Client: The target is a CRISPR type III-associated protein domain-containing protein from Chloroflexota.

Target sequence: MFKARRLLFFYVETPLHVGAGRASANVDLPIQRERVTQYPMVQASSLKGALRAEFCQKHGIKDNSPEVEAVFGKAGGTGDNWAGAVSAGDARILLFPVRSLAGVFAWVTSLHALESFRRAADLVGQPISWTLPQGMPDTNTAWVGSKPQVSAQGKVVLEEFSFNAQPKAEVDAIAKWLAEHALPQGAAFQYWRDTLPARLCILHEDAFRDFCLYGTEVQTHIRIDPDKKTVAEGALWTAESLPADSLLYAPLMAMDVRNGKDSKNADAVLKEFDFLQDGHIQLGGDETTGQGWVAVKVYGG

Starting binder sequence: SEEREFLLELMRRILEKIRELRAERDAYRDAFRRARRGGDENDENREQYEWLIDWLQRKIDWRLRWFRRTLEELEEV

This is the structural model for those sequences.
Amino acid sequence: MFKARRLLFFYVETPLHVGAGRASANVDLPIQRERVTQYPMVQASSLKGALRAEFCQKHGIKDNSPEVEAVFGKAGGTGDNWAGAVSAGDARILLFPVRSLAGVFAWVTSLHALESFRRAADLVGQPISWTLPQGMPDTNTAWVGSKPQVSAQGKVVLEEFSFNAQPKAEVDAIAKWLAEHALPQGAAFQYWRDTLPARLCILHEDAFRDFCLYGTEVQTHIRIDPDKKTVAEGALWTAESLPADSLLYAPLMAMDVRNGKDSKNADAVLKEFDFLQDGHIQLGGDETTGQGWVAVKVYGG
Amino acid sequence: SEEREFLLELMRRILEKIRELRAERDAYRDAFRRARRGGDENDENREQYEWLIDWLQRKIDWRLRWFRRTLEELEEV
């Protein structure tokens, strides 16, 4: 039974590729996606692996130490004590950035994404103060705040697609809450916190899905033969990424440590993750390209 | 009307983007054909080209759906 619970928010600062894996060993093009919705995600195992690596570095301890194994379990997941005291859930998409004709870009979301987030917050004992409007936006409508920077003459134009802007007081409340609790503190994020109420759009579920499916970044790399130090003709490496300014969330939960030597309680376990607050971690396996960096905000506790 | 002119401009932008996506897709198709004739084809390259071509086609199809919608809206103005 988990006795301590938090939400983590991940703000994507550099394009994020967490690969889905393939039957063929040579291609890792698509990002991880939820099976039913196809929304971008980071699987719990990938997230826990990244957290483990950062935990070891920040605390200056080795991956195979008793301290790390008490928290994360044994590497490989076999044997009598492979389960650790901490569990992370899947990181799920909440806000997706889309090019906007007015105001440069908008953050889009949907009722499904927002309701899923509210349920996750309730599950971790951190109930959400804002509510959602009744009904749903139709396919040609974007629910916006009271002073949308992304609207001109009653329209929001996202990429080449027009939506009728409909103000909702709930959008202001949601955006202010996200700016305060989901985005990092400090001067580096002040502009994003201040403009979030002016950039947030709640779209029809089909429109949000389409932006998440077709609005990701794709980078093409030319693979260099390391032995010849030349570019082989026809060698192509293509990777899909979540764009910078995407926002995801995941639960982080802990039990008491039960390893026979250490009676560290669940709250103390989660305090060892305090380095995450307003910090950065790298997700995905491609740290050599400088991609996959996310800013972290901890909510709850 | 101003609404009619706005919708016509959106349709023009959609078609321009479709033209750009088609040109990009066709460029990758041509590059893959040249690689096959040159003997550089392998399973990794085939899968990458096929994925990229399909991804561009899905972006085209998405815009074709919006074009039809915008046309329907224009007919109601």

Consultant: Every structure and outcome here comes from computational prediction rather than measurement.

Client: With the starting binder as the reference, what does Trp66Tyr do to the interaction?

Consultant: Nothing notable; the interaction is predicted to hold. Trp66, on the binder's second helix, rests against the target's Phe161 and Phe163. The smaller tyrosine ring reaches only Phe161, so the Phe163 contact seems dispensable. The reference keeps tryptophan.

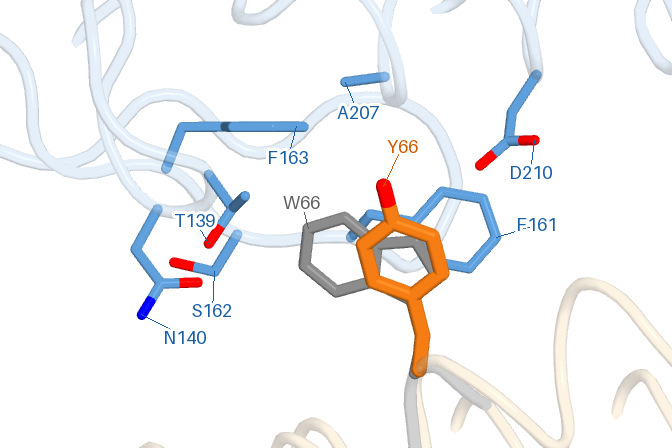
Trp66Tyr near the target's Phe161 and Phe163, with the old side chain in gray, the new one in orange and target residues in blue. Dashes in these pictures mark polar contacts in a single prediction; the text counts only contacts that most of the models share.

Client: Any binding penalty from Arg58Gly?

Consultant: None; it's a predicted bonus. Arg58, on the second helix, lies against the target's Tyr214, which glycine only grazes. However, the binder's Trp51 gains contact with target Pro30, and its Trp55 gains a hydrogen bond to the backbone of target Leu213. Glycine usually costs helix stability, but removing this side chain may let the nearby tryptophans settle more closely. This variant becomes the reference.

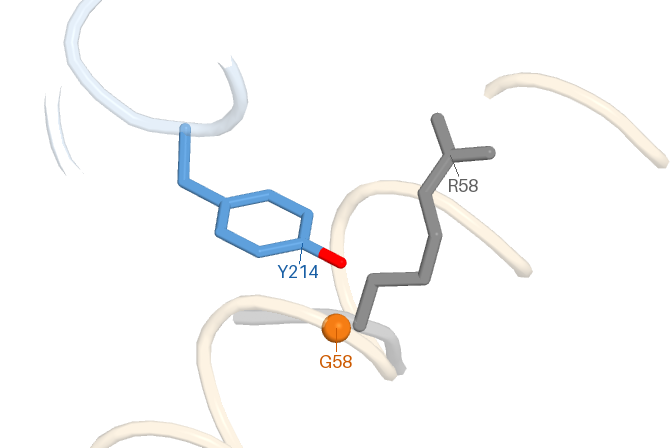
Arg58Gly beside the target's Tyr214.

Client: Is Trp66Met a favorable change for binding?

Consultant: It's predicted to be neutral. In the current reference, Trp66 meets the target's Asn140, Phe161, Ser162 and Phe163, while methionine retains only Phe161. Elsewhere, binder Ile14 reaches that same ring, and binder Glu44 and Arg69 form hydrogen bonds to the target's Asn26 and Thr139 backbone, respectively. Those gains may offset the lost packing. Trp66 stays.

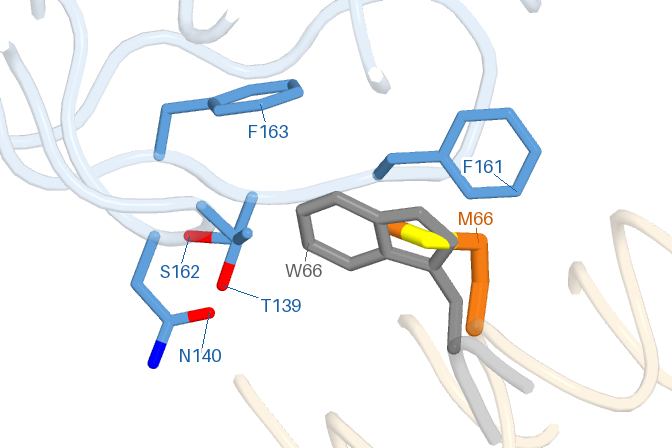
Trp66Met with the target's Asn140, Phe161, Ser162 and Phe163.

Client: What does Gln48Asn do to the interaction?

Consultant: The modelled interaction holds about steady. Gln48, on the second helix, sits against the target's Val27, Leu29 and Leu236, hydrogen bonding to Thr238 and the Leu236 backbone. The shorter asparagine keeps just the Leu236 packing and backbone bond, which may be enough for an amide here. The reference is unchanged.

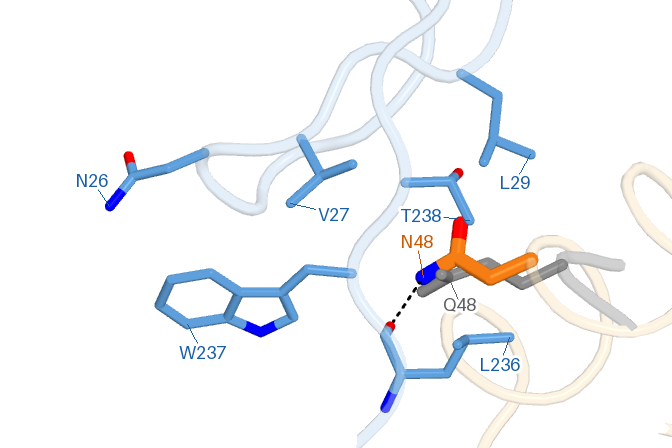
Gln48Asn among the target's Val27, Leu29, Leu236 and Thr238.

Client: Does Arg65Met carry a binding penalty?

Consultant: None is predicted, and no bonus either. Arg65, on the second helix, forms a salt bridge with the target's Asp210, which uncharged methionine merely brushes. Binder Trp55 also loses its packing against target Tyr214. The bridge apparently adds little, perhaps because water competes for both charges. Arg65 remains.

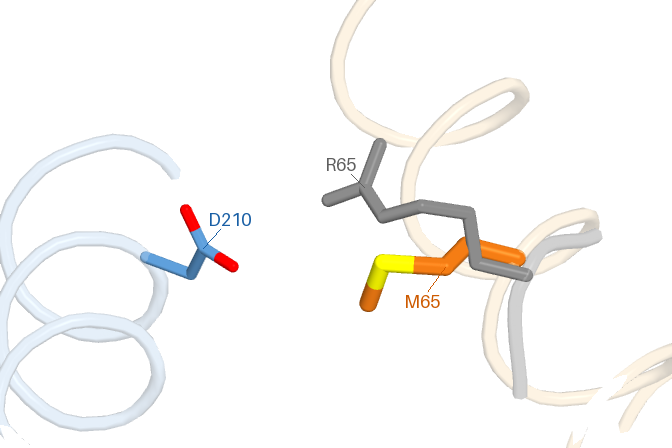
Arg65Met next to the target's Asp210.

Client: Would you call Asp40Gln favorable?

Consultant: Neither favorable nor harmful, by prediction. Asp40, in the loop between the binder's helices, touches the target's Ala232, whereas glutamine finds no consistent partner. Binder Ala31 gains contact with target Val231, binder Gln48 loses target Leu29, and binder Arg13 is no longer near the like-charged target Arg99. These shifts may cancel out, and the change isn't kept.

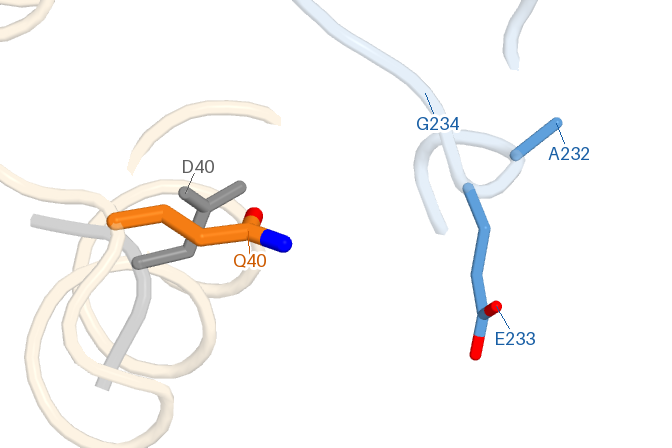
Asp40Gln near the target's Ala232, Glu233 and Gly234.

Client: How does Gly58Ile affect the interaction?

Consultant: It loosens the predicted interaction. Isoleucine restores packing against the target's Tyr214, but binder Trp51 loses target Pro30 and Glu240. Binder Arg13 also moves clear of target Arg99, without rescuing the result. Both arginine and isoleucine contact Tyr214 and fare worse than glycine, suggesting that bulk here keeps the helix from seating well. Gly58 stays.

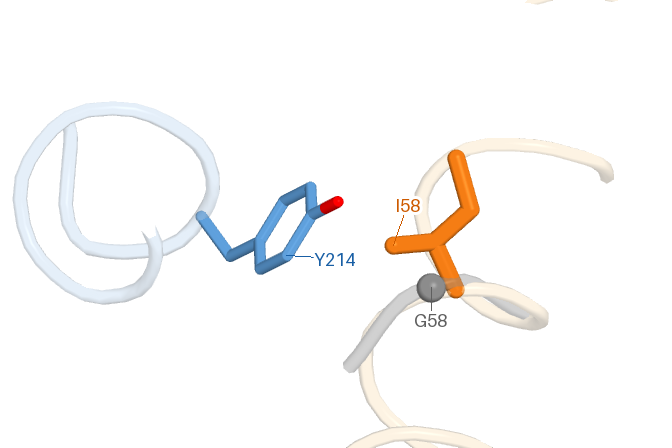
Gly58Ile beside the target's Tyr214.

Client: Any penalty from Leu52Met?

Consultant: No computed penalty, and no gain. Leu52, on the second helix, nestles against the target's Thr220, Leu236 and Thr238; methionine meets Val218 and Thr220. Binder Tyr28 picks up target Leu236, possibly compensating, while binder Leu10 and Arg13 part from target Ser162 and Arg99, respectively. The reference keeps leucine.

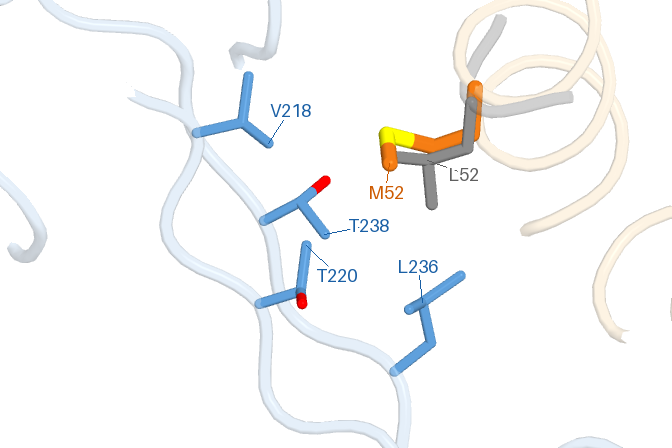
Leu52Met with the target's Val218, Thr220, Leu236 and Thr238.

Client: Does Arg69Ser favor binding?

Consultant: The prediction is neutral. Arg69, late in the second helix, only skims the target's Thr139 and Asn140, and the short serine makes no lasting contact. There seems to be little to lose here, and the change isn't carried forward.

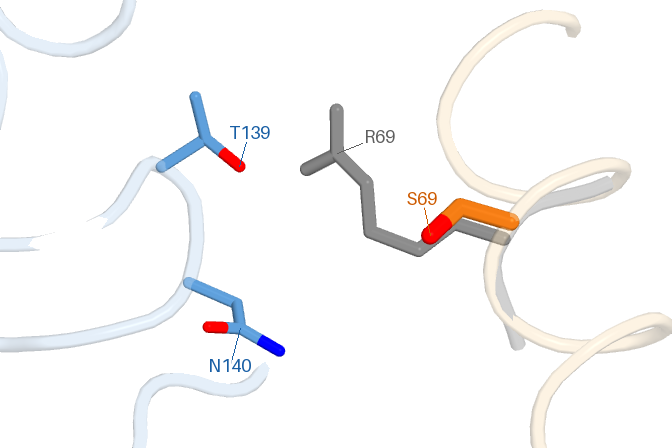
Arg69Ser near the target's Thr139 and Asn140.

Client: What happens to the interaction with Leu52Ile?

Consultant: It's expected to hold. Isoleucine trades leucine's contacts with the target's Thr220, Leu236 and Thr238 for Val218, and binder Asn45 gains a hydrogen bond to the backbone of target Gly234. Together with the methionine variant, this suggests the site accepts several hydrophobic shapes. Leu52 stays.

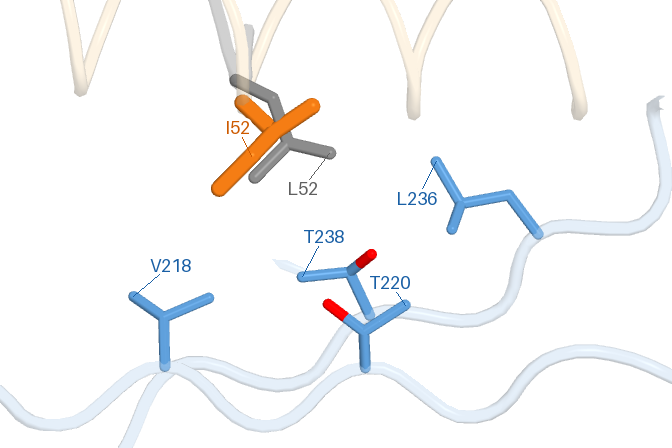
Leu52Ile among the target's Val218, Thr220, Leu236 and Thr238.

Client: Is there a binding cost to Ala35Ser?

Consultant: Neither a cost nor a benefit is predicted. Ala35, on the first helix, is only just in reach of the target's Ala232, and serine's hydroxyl finds no regular partner on the target. Binder Gln48 loses its hydrogen bond to the target's Leu236 backbone, so that bond doesn't look essential. The reference keeps alanine.

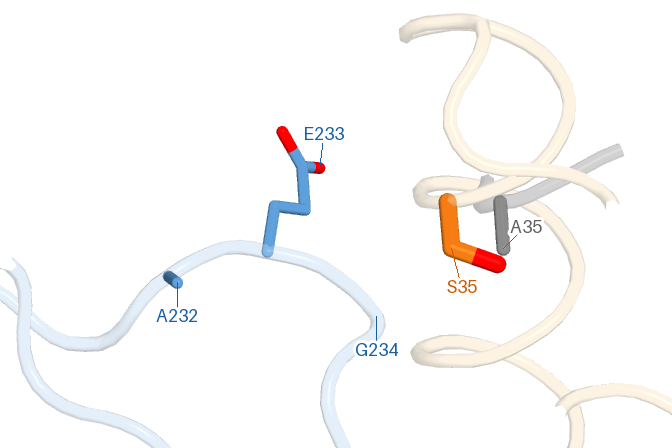
Ala35Ser near the target's Ala232, Glu233 and Gly234.

Client: Is Leu10Asn a favorable change?

Consultant: It comes out neutral in the predictions. Leu10, on the first helix, leans on the target's Ser162, while polar asparagine makes only glancing contact with Glu160 and Ser162. Binder Arg13 also leaves the vicinity of target Arg99. Leucine's packing against a small polar residue probably contributes little. The reference stands.

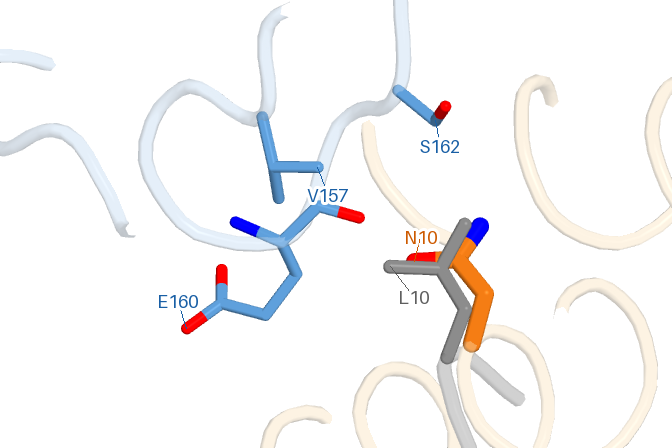
Leu10Asn with the target's Val157, Glu160 and Ser162.

Client: Say what Ala31Val does to the interaction.

Consultant: Nothing notable in the model. At this first-helix position, alanine and valine both just graze the target's Val231. The extra hydrophobic bulk creates no real packing, and Ala31 stays.

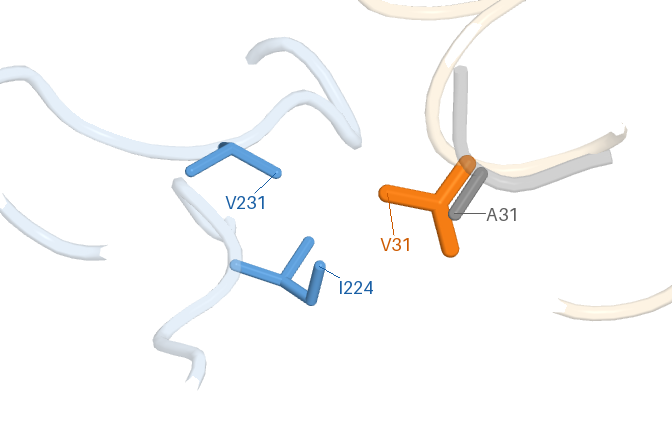
Ala31Val near the target's Ile224 and Val231.

Client: Any binding penalty from Ala35Asn?

Consultant: None is expected, nor any bonus. Alanine's faint contact with the target's Ala232 gives way to similarly faint ones with Glu233 and Gly234. As with serine, a polar group here gains no firm hold on that target loop. The change isn't adopted.

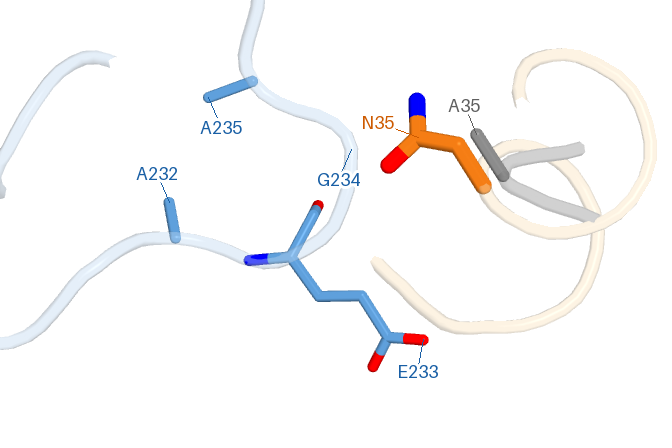
Ala35Asn alongside the target's Ala232, Glu233 and Gly234.

Client: Is Asp40Arg favorable for binding?

Consultant: It's computed to be neutral. The binder's loop residue gives up the target's Ala232 and brings a positive charge near target Lys228, while binder Gln48 loses target Leu29. Like charges repel, but a flexible loop and surrounding water may soften the effect. Negative, uncharged and positive side chains fare alike here, and Asp40 remains.

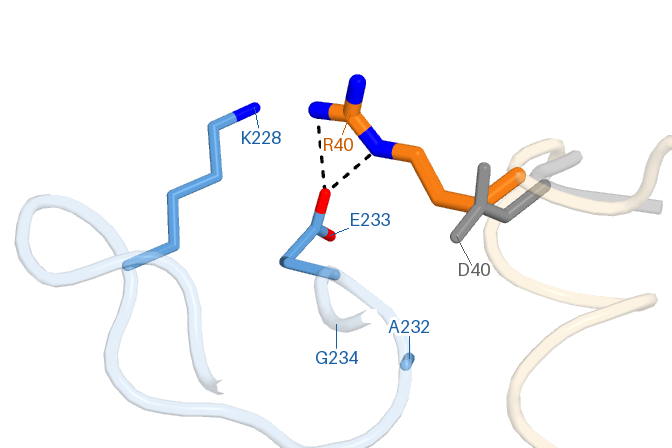
Asp40Arg with the target's Lys228, Ala232 and Glu233.

Client: What does Arg63Tyr do to the interaction?

Consultant: It tightens the predicted interaction. Arg63, on the second helix, forms salt bridges with the target's Glu159 and Glu160 and lies against Phe161. Tyrosine gives up the bridges but hydrogen bonds to Glu160 and keeps the Phe161 contact. An aromatic ring with a polar tip may suit this mixed surface better than a flexible, charged chain that is costly to take out of water.

The first helix adjusts too, which may contribute. Binder Arg13 leaves target Arg99 and settles against Glu160, and binder Ile14 gains target Phe161. Binder Phe6 and Lys17 lose target Lys155 and Glu160, respectively. This variant becomes the reference.

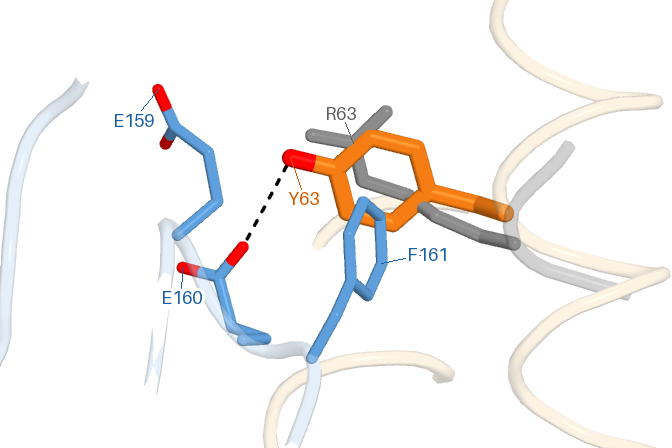
Arg63Tyr beside the target's Glu159, Glu160 and Phe161.

Client: Does Ile14Leu bring a binding penalty?

Consultant: No penalty is predicted, and no advantage. Ile14, on the first helix, contacts the target's Phe161. Leucine keeps that and adds target Glu160, while binder Leu10 loses target Ser162. It looks like an even exchange between similar hydrophobic side chains, and Ile14 stays.

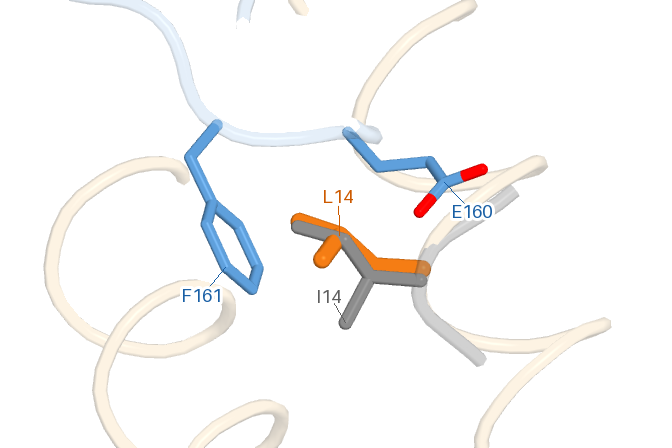
Ile14Leu next to the target's Glu160 and Phe161.

Client: Which design is best overall?

Consultant: The one carrying Arg58Gly and Arg63Tyr. It is predicted to bind better than the starting design, and its interface is modelled with confidence.

Final binder sequence: SEEREFLLELMRRILEKIRELRAERDAYRDAFRRARRGGDENDENREQYEWLIDWLQGKIDWYLRWFRRTLEELEEV

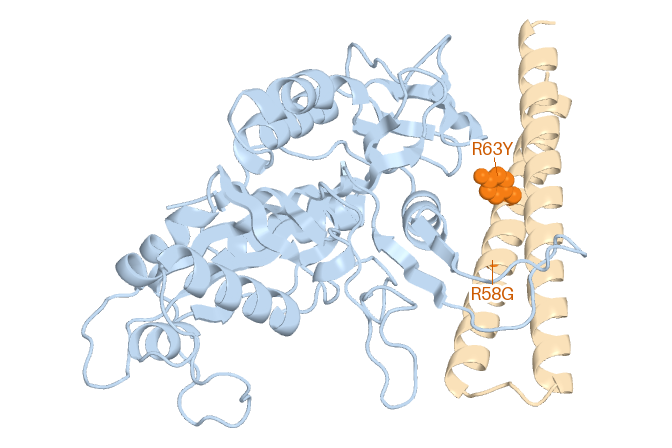
The whole final complex, with the target in pale blue, the binder in pale orange and the Arg58Gly and Arg63Tyr changes as orange spheres.

Client: What does this target want from a binder?

Consultant: The predictions favor an aromatic-rich face on the second helix. Binder Trp51 covers the target's Leu29, Pro30, Val218, Thr238 and Glu240. Binder Trp55 and Lys59 lie against target Tyr214 and hydrogen bond to the target backbone at Leu213 and Tyr214, respectively. Binder Trp62, Tyr63 and Trp66 gather around target Phe161, joined by Ile14 from the first helix, while binder Gln48 and Tyr49 engage target Leu236. Trp51, Trp55 and Trp62 are never varied, nor are Tyr49 and Lys59, so their importance is inferred from contacts alone.

The clearest predicted preferences on the binder are glycine at 58, apparently to leave room by target Tyr214, and tyrosine at 63, offering both a ring and a hydrogen bond. Positions 14, 52 and 66 accept the hydrophobic or aromatic alternatives tried, and 48 accepts either amide. The changes at 10, 31, 35, 40, 65 and 69 make little difference.

The predictions argue against bulk at binder position 58, and against protecting a contact just because it exists: losing a salt bridge can be harmless, and a side chain that touches the target may cost its neighbors a better fit.